# Mutations in a minibinder against an anti-sigma factor antagonist

The target was an anti-sigma factor antagonist from Acidobacteriota.

Target sequence: MRARAMQASVRQSGNATIVDVVGDIDLENSPRLRKTLLEALRQAPRVIVNLQQVGYIDSSGIASLVEGLKESQTRKTRFILFGLSKAAREVFRLTRLIHVFEVYETEEQALAA

Starting binder sequence: SREEAERRKEEIREMFGAVFELIREQLERNGDSEENRERLLELYRYFKREEERLLRRVEEEAR

A model of the two together, with the target as the first chain:
């Protein structure tokens, strides 16, 4: 089994569900990430996505995060990202995506939000 | 399989559809500036080409 490209695991912290993502996000794994995010959004009032260990994210990965955002707006849940690499943050800034997502640098910040 | 390919394509369309909705919303809010409007349209074209490329890839893999 080749599960190396990306892993997403789920844990609870208070009323938040935290999704820890490790590895690169691309078409091979974006549908799995999407499914994990949507399931978490159905189950918790706060979903926090940890991107600290994500080195690369392509267009399909970005699309899955945007779908998570749109789902959170429909469900009135909080959808929070933290740990974007400096390169990824710059892409989000240049595309204006940084302004539509709730983004923090650390887990402590995301949880306190 | 053909069923799996069609399911994968629908997933791609749904994910990218969310991006197109977001861009439309941003155009409504921030499209007054010619610079912002052109930038958002370039972003739309980029994601549209990416969607088409990925749909094509899934179709080819199903052969």
């Amino acid at each position: 089994m080749r599960a190396r490209a990306m892993q997403a695991s789920v844990r609870q912290s208070g009323n938040a569900t935290i999704v820890d993502v490790v590895g690169d996000i691309d078409l091979e794994n974006s549908p799995r990430l999407r499914k994990t995010l949507l399931e978490a959004l159905r189950q918790a009032p706060r979903v926090i996505v940890n991107l600290q260990q994500v080195g690369y994210i392509d267009s399909s990965g970005i699309a899955s995060l945007v779908e998570g955002l749109k789902e959170s707006q429909t469900r009135k849940t909080r959808f929070i990202l933290f740990g974007l690499s400096k390169a990824a943050r710059e892409v989000f800034r240049l595309t204006r995506l940084i302004h539509v997502f709730e983004v923090y640098e650390t887990e402590e910040q995301a949880l306190a939000a | 399989s053909r069923e799996e390919a069609e399911r994968r394509k629908e997933e791609i369309r749904e994910m990218f559809g969310a991006v197109f909705e977001l861009i439309r919303e941003q155009l409504e809010r921030n499209g007054d500036s010619e610079e912002n409007r052109e930038r958002l349209l370039e972003l739309y074209r980029y994601f549209k080409r990416e969607e088409e490329r990925l749909l094509r890839r899934v179709e080819e893999e199903a052969r």

All structures and binding outcomes described here are computed predictions, with no experimental measurements behind them.

## Contacts along the two binder helices

Trial 1 introduced F16D into the binder's first helix, and predicted binding was far weaker than for the starting sequence. F16 had rested against target residues S59, S60 and A63, whose small side chains leave room for a ring to approach their helix. With aspartate, the complex could not be modelled reliably. The mutation probably removed a broad packing surface while placing a charge where water could not easily reach it.

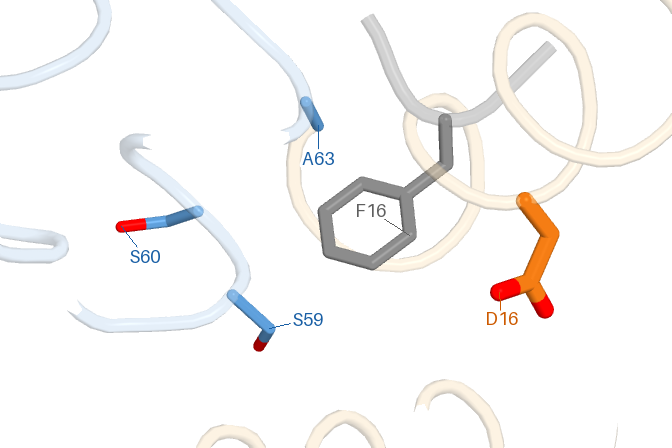
Binder mutation F16D, with the old side chain in gray, the new one in orange, and target residues S59, S60 and A63 in blue. These views use one predicted model apiece and draw its polar contacts as dashes; the text goes by what most predictions agree on, which may be fewer bonds.

In trial 2, the R39H variant, altered in the second helix, was predicted to bind better. R39 had placed its positive charge near that of target R96. Histidine instead packed against target T95 and R96 and formed hydrogen bonds to the backbone of L94 and T95. A shorter, mostly neutral side chain plausibly relieved the repulsion while supplying a polar partner for this stretch of backbone. The variant became the parent sequence, the basis for further mutation and comparison.

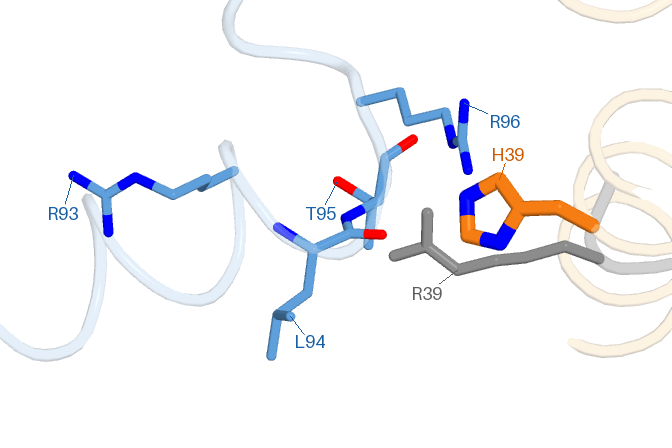
Binder mutation R39H beside target residues R93, L94, T95 and R96.

M15Q, in trial 3, was far inferior by the score and was discarded. From the first helix, M15 had contacted target S30, R34, A63 and S64, bridging two helical segments. Glutamine still touched R34 and made a hydrogen bond to S64, but gave up the other packing. Elsewhere, binder E11 gained contact with target P31, while binder H39 lost its bond to the target T95 backbone and binder Y46 lost contact with target S59. The polar amide appeared to be a poor substitute for methionine's flexible, nonpolar chain.

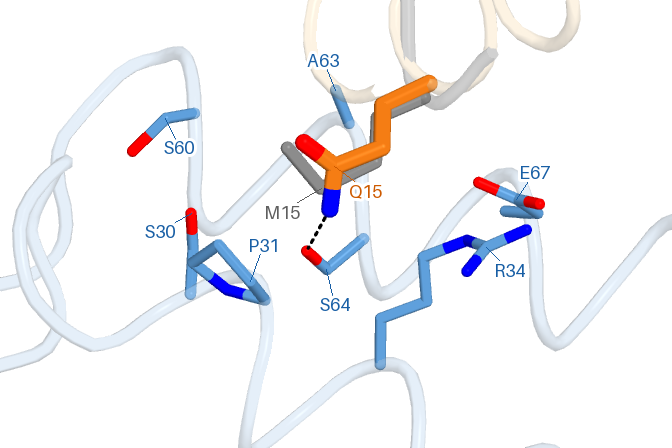
Binder mutation M15Q among target residues including S30, R34, A63 and S64.

## The second helix opposite target S59

Trial 4 tested E50A, which made predicted binding much weaker. In the parent sequence, E50 both lay against target S59 and formed a hydrogen bond with it. Alanine has neither the reach nor the polar group for that arrangement, which may account for the loss, although the variant gave no dependable bound structure to examine.

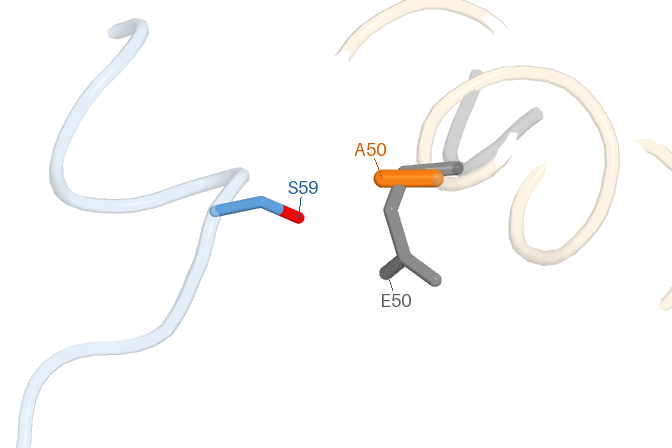
Binder mutation E50A with target residue S59.

The F47N variant of trial 5 was predicted to bind far worse. F47, about one helical turn from binder E50, had covered target S59 and I62. Asparagine is smaller and polar, and so a poor partner for the hydrocarbon side chain of isoleucine. The placement of the mutant binder was uncertain, leaving lost hydrophobic packing as an inference from the parent structure.

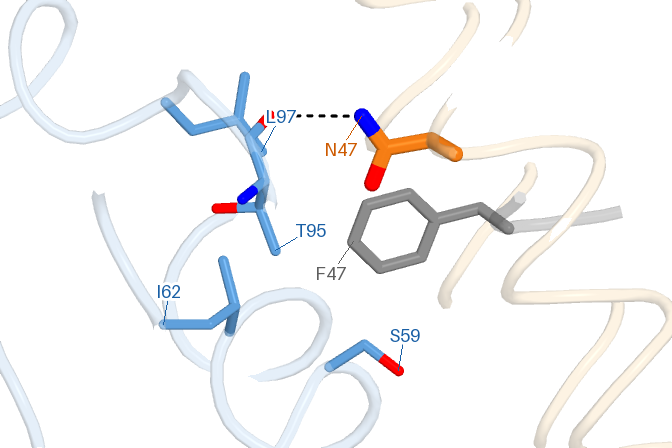
Binder mutation F47N with target residues S59, I62, T95 and L97.

Trial 6 returned to binder position 50 with E50M, and the result was far inferior by the score. No trustworthy model of the complex emerged. Methionine is roughly as long as glutamate but cannot match its hydrogen bonding to target S59. Together with E50A, this suggested that the position depended on the carboxylate and that length alone was insufficient. The parent sequence kept both F47 and E50.

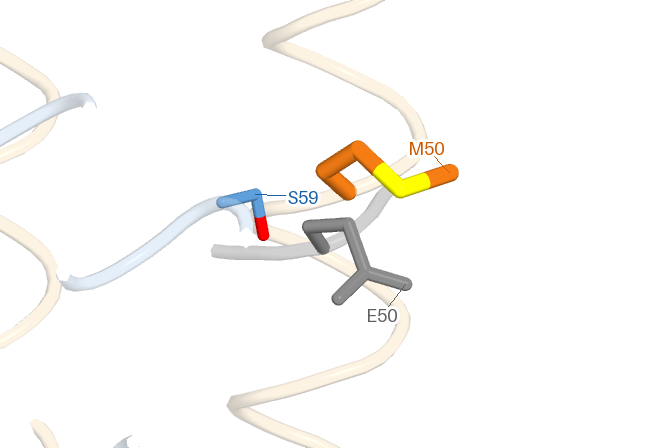
Binder mutation E50M next to target residue S59.

## The edge near target R96

With L40Y in trial 7, predicted binding was stronger. L40, in the second helix, had made no persistent contact with the target, and tyrosine only grazed the target loop residue R96. An aromatic ring can associate favorably with arginine, but so light a contact did not clearly explain the gain. L40Y joined R39H in the parent sequence.

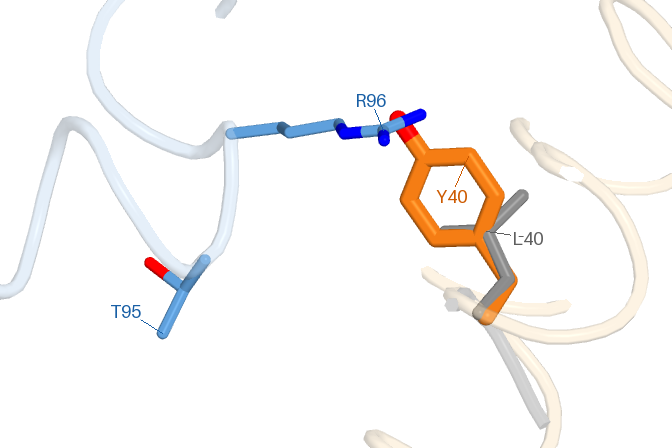
Binder mutation L40Y near target residues T95 and R96.

Trial 8 placed a tyrosine one turn earlier, through N36Y, and this variant was predicted to bind much worse. In the parent sequence, N36 formed a hydrogen bond with target R96, whereas the tyrosine merely brushed that residue. The compact amide probably held a bonding geometry that the long, rigid ring could not reproduce. N36 was retained.

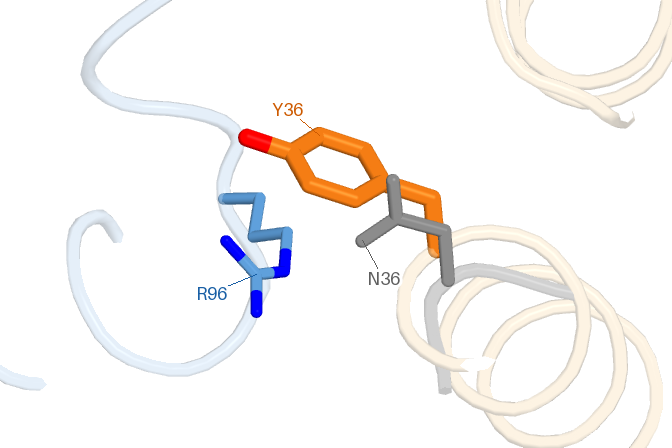
Binder mutation N36Y with target residue R96.

## The first helix opposite target L27, R34 and S60

In trial 9, I12A weakened predicted binding greatly and was not kept. I12 had packed against L27 in a target loop, while alanine maintained no contact with the target. The likely cost was the loss of a hydrophobic pairing that sheltered the leucine from water.

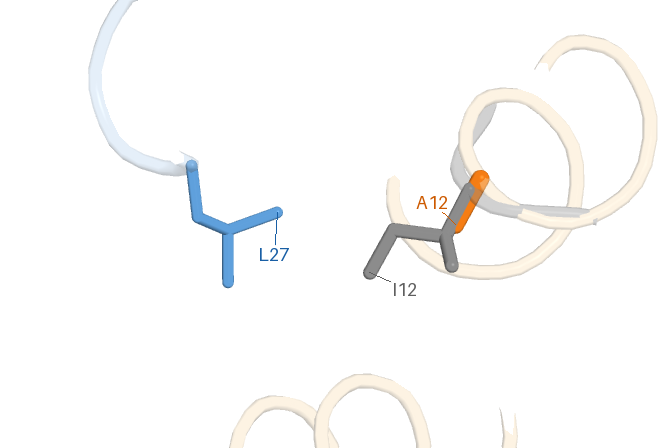
Binder mutation I12A with target residue L27.

E14S, in trial 10, proved superior by the score. E14 had formed a salt bridge with target R34, although in the starting model it also lay near the like charge of target E67. Serine made hydrogen bonds to both R34 and E67, and binder E11 gained packing against target P31. A small neutral hydroxyl may suit a site flanked by opposite charges, since it can engage both without repelling either. E14S was carried forward.

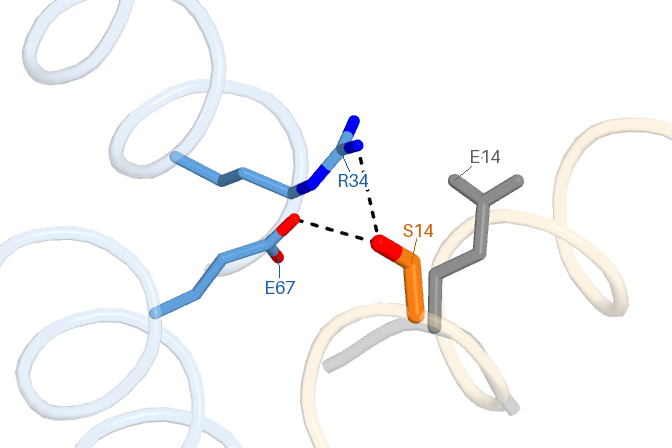
Binder mutation E14S with target residues R34 and E67.

Trial 11, F16Y, left predicted binding about the same. Tyrosine preserved the ring's packing against target S59, S60 and A63 and added hydrogen bonds to S59 and the S60 backbone. Binder M15 also reached target P31. The new bonds may only have repaid the cost of stripping water from the hydroxyl. Set beside F16D, the result pointed to the aromatic ring as the important feature. The parent sequence kept F16.

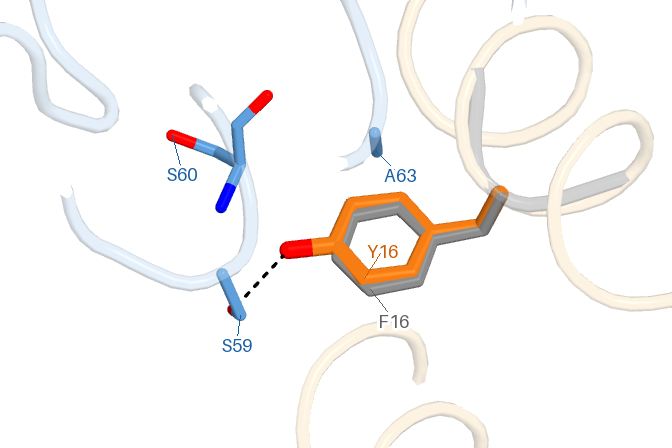
Binder mutation F16Y beside target residues S59, S60 and A63.

## Around target L27, P31 and D58

The L54F variant in trial 12 was predicted to bind better. L54, in the second helix, had touched only target L27, whereas phenylalanine spanned L27 and S60. The larger nonpolar side chain probably filled the space between them more completely. Binder M15 also gained contact with target P31, though the same contact had accompanied F16Y without an overall benefit. L54F entered the parent sequence.

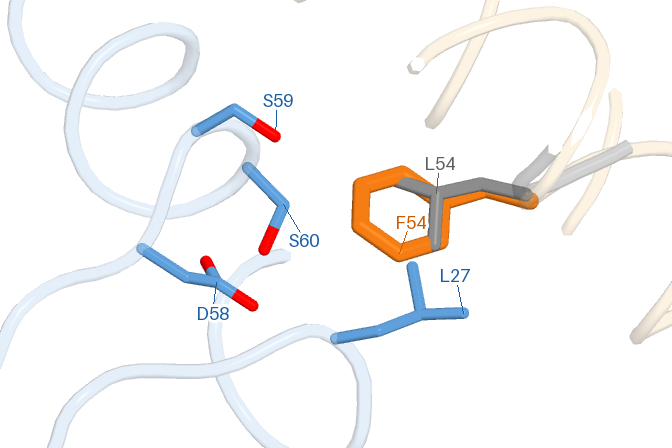
Binder mutation L54F with target residues L27, D58, S59 and S60.

Trial 13 added a hydroxyl to that ring with F54Y, and the variant was comparable by the score. Tyrosine kept the packing against target L27 and S60 and formed hydrogen bonds with D58 and S59, but binder F16 lost its contact with target S59. The polar gains may have been offset by this lost packing or by the cost of burying the hydroxyl. F54 stayed in place.

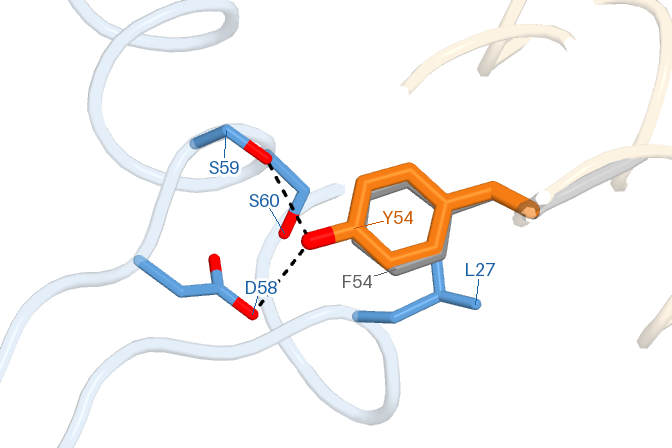
Binder mutation F54Y among target residues L27, D58, S59 and S60.

Predicted binding was essentially unchanged by E11A in trial 14. At this first-helix position, alanine touched target P31 just as glutamate had, which suggested that the contact did not require a charge. A salt bridge between binder R57 and target E28 disappeared with no evident net penalty. The mutation was not adopted.

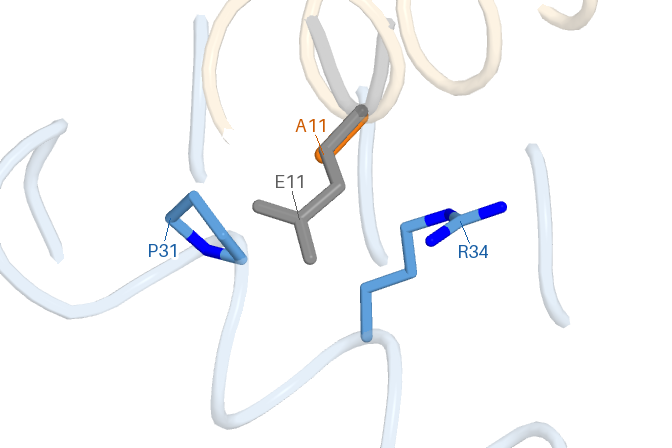
Binder mutation E11A near target residues P31 and R34.

## The first helix opposite target E67

In trial 15, A18E gave far weaker predicted binding. A18 had fitted against target V66 and E67. Glutamate lost the V66 contact and lay against E67 and K70, bringing its negative charge close to that of E67. The backbone hydrogen bond linking binder M15 with target E67 was also lost. Both repulsion and added bulk could have contributed, and the parent sequence was left as it was.

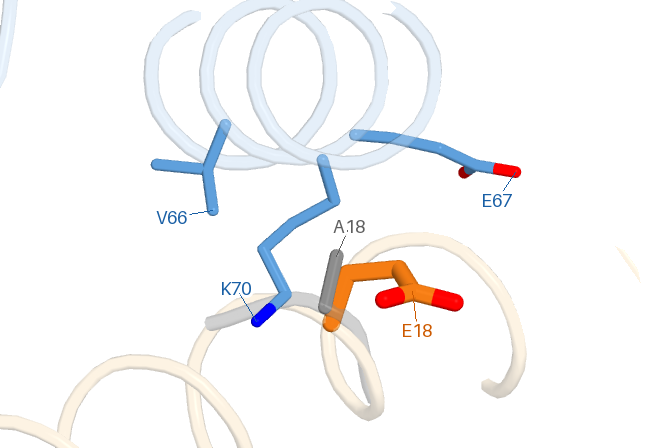
Binder mutation A18E with target residues V66, E67 and K70.

Trial 16 tested M15F, which was inferior by the score. Phenylalanine kept methionine's contacts with target S30, P31, R34, A63 and S64 and also packed against S60 and E67. However, the backbone hydrogen bond with target E67 was lost, as was the salt bridge from binder R57 to target E28. The rigid ring probably fitted less well despite touching more of the surface. The penalty was milder than that of M15Q, consistent with a preference for a side chain that is both nonpolar and flexible. M15 was retained.

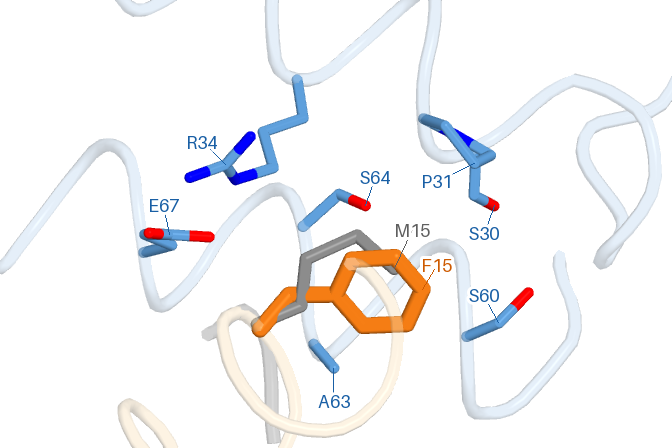
Binder mutation M15F among target residues S30, P31, R34, S60, A63, S64 and E67.

The A18H variant of trial 17 was predicted to bind far worse and was set aside. Like glutamate, histidine contacted target E67 and K70 and no longer touched V66. Binder S14 lost its hydrogen bonds to target R34 and E67, and binder M15 lost its backbone bond with E67. Because an acidic and a mostly neutral replacement both carried large penalties, crowding was a likelier shared cause than charge.

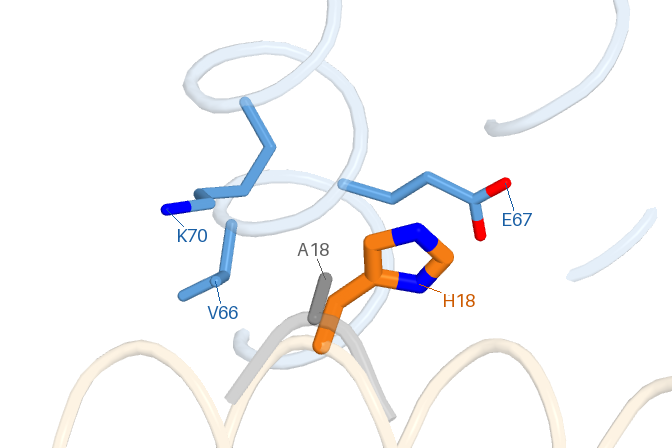
Binder mutation A18H beside target residues V66, E67 and K70.

## The whole interface

The best design was the one obtained in trial 12, carrying E14S, R39H, L40Y and L54F. It was predicted to bind far better than the starting sequence, and its interface was modelled with confidence.

Final binder sequence: SREEAERRKEEIRSMFGAVFELIREQLERNGDSEENREHYLELYRYFKREEERFLRRVEEEAR

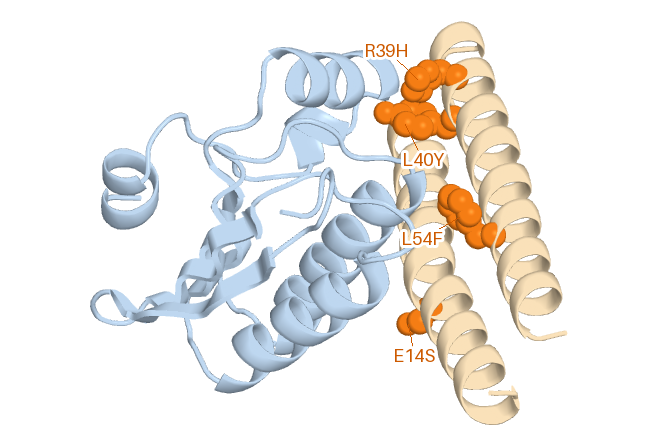
The final complex, with the target in pale blue, the binder in pale orange, and side chains that differ from the start as orange spheres.

The predictions favored a binder with a closely fitted nonpolar face. Its first helix needed I12 against target L27, flexible M15 between the target segments bearing R34 and A63, and an aromatic ring at position 16 over target S59, S60 and A63. Position 18, against target V66 and E67, was best kept as small as alanine. On the second helix, the predictions favored F47 against target S59 and I62, and phenylalanine or tyrosine at position 54 across target L27 and S60. Binder V19, L22 and L43 added packing, and E21 and E25 formed salt bridges with target K70, but none of these was varied.

The favored polar contacts were binder E50 with target S59, binder N36 with target R96, and a serine at binder position 14 between target R34 and E67. Near target R96, histidine was preferred to arginine at binder position 39, and tyrosine to leucine at position 40, the latter for less obvious reasons.

The predictions argued against shrinking the nonpolar anchors or replacing them with amides or acids, enlarging position 18, giving up the hydrogen bonds of N36 and E50, and placing like charges beside target E67 or R96. Additional hydrogen bonds from rings that already packed well brought no predicted advantage.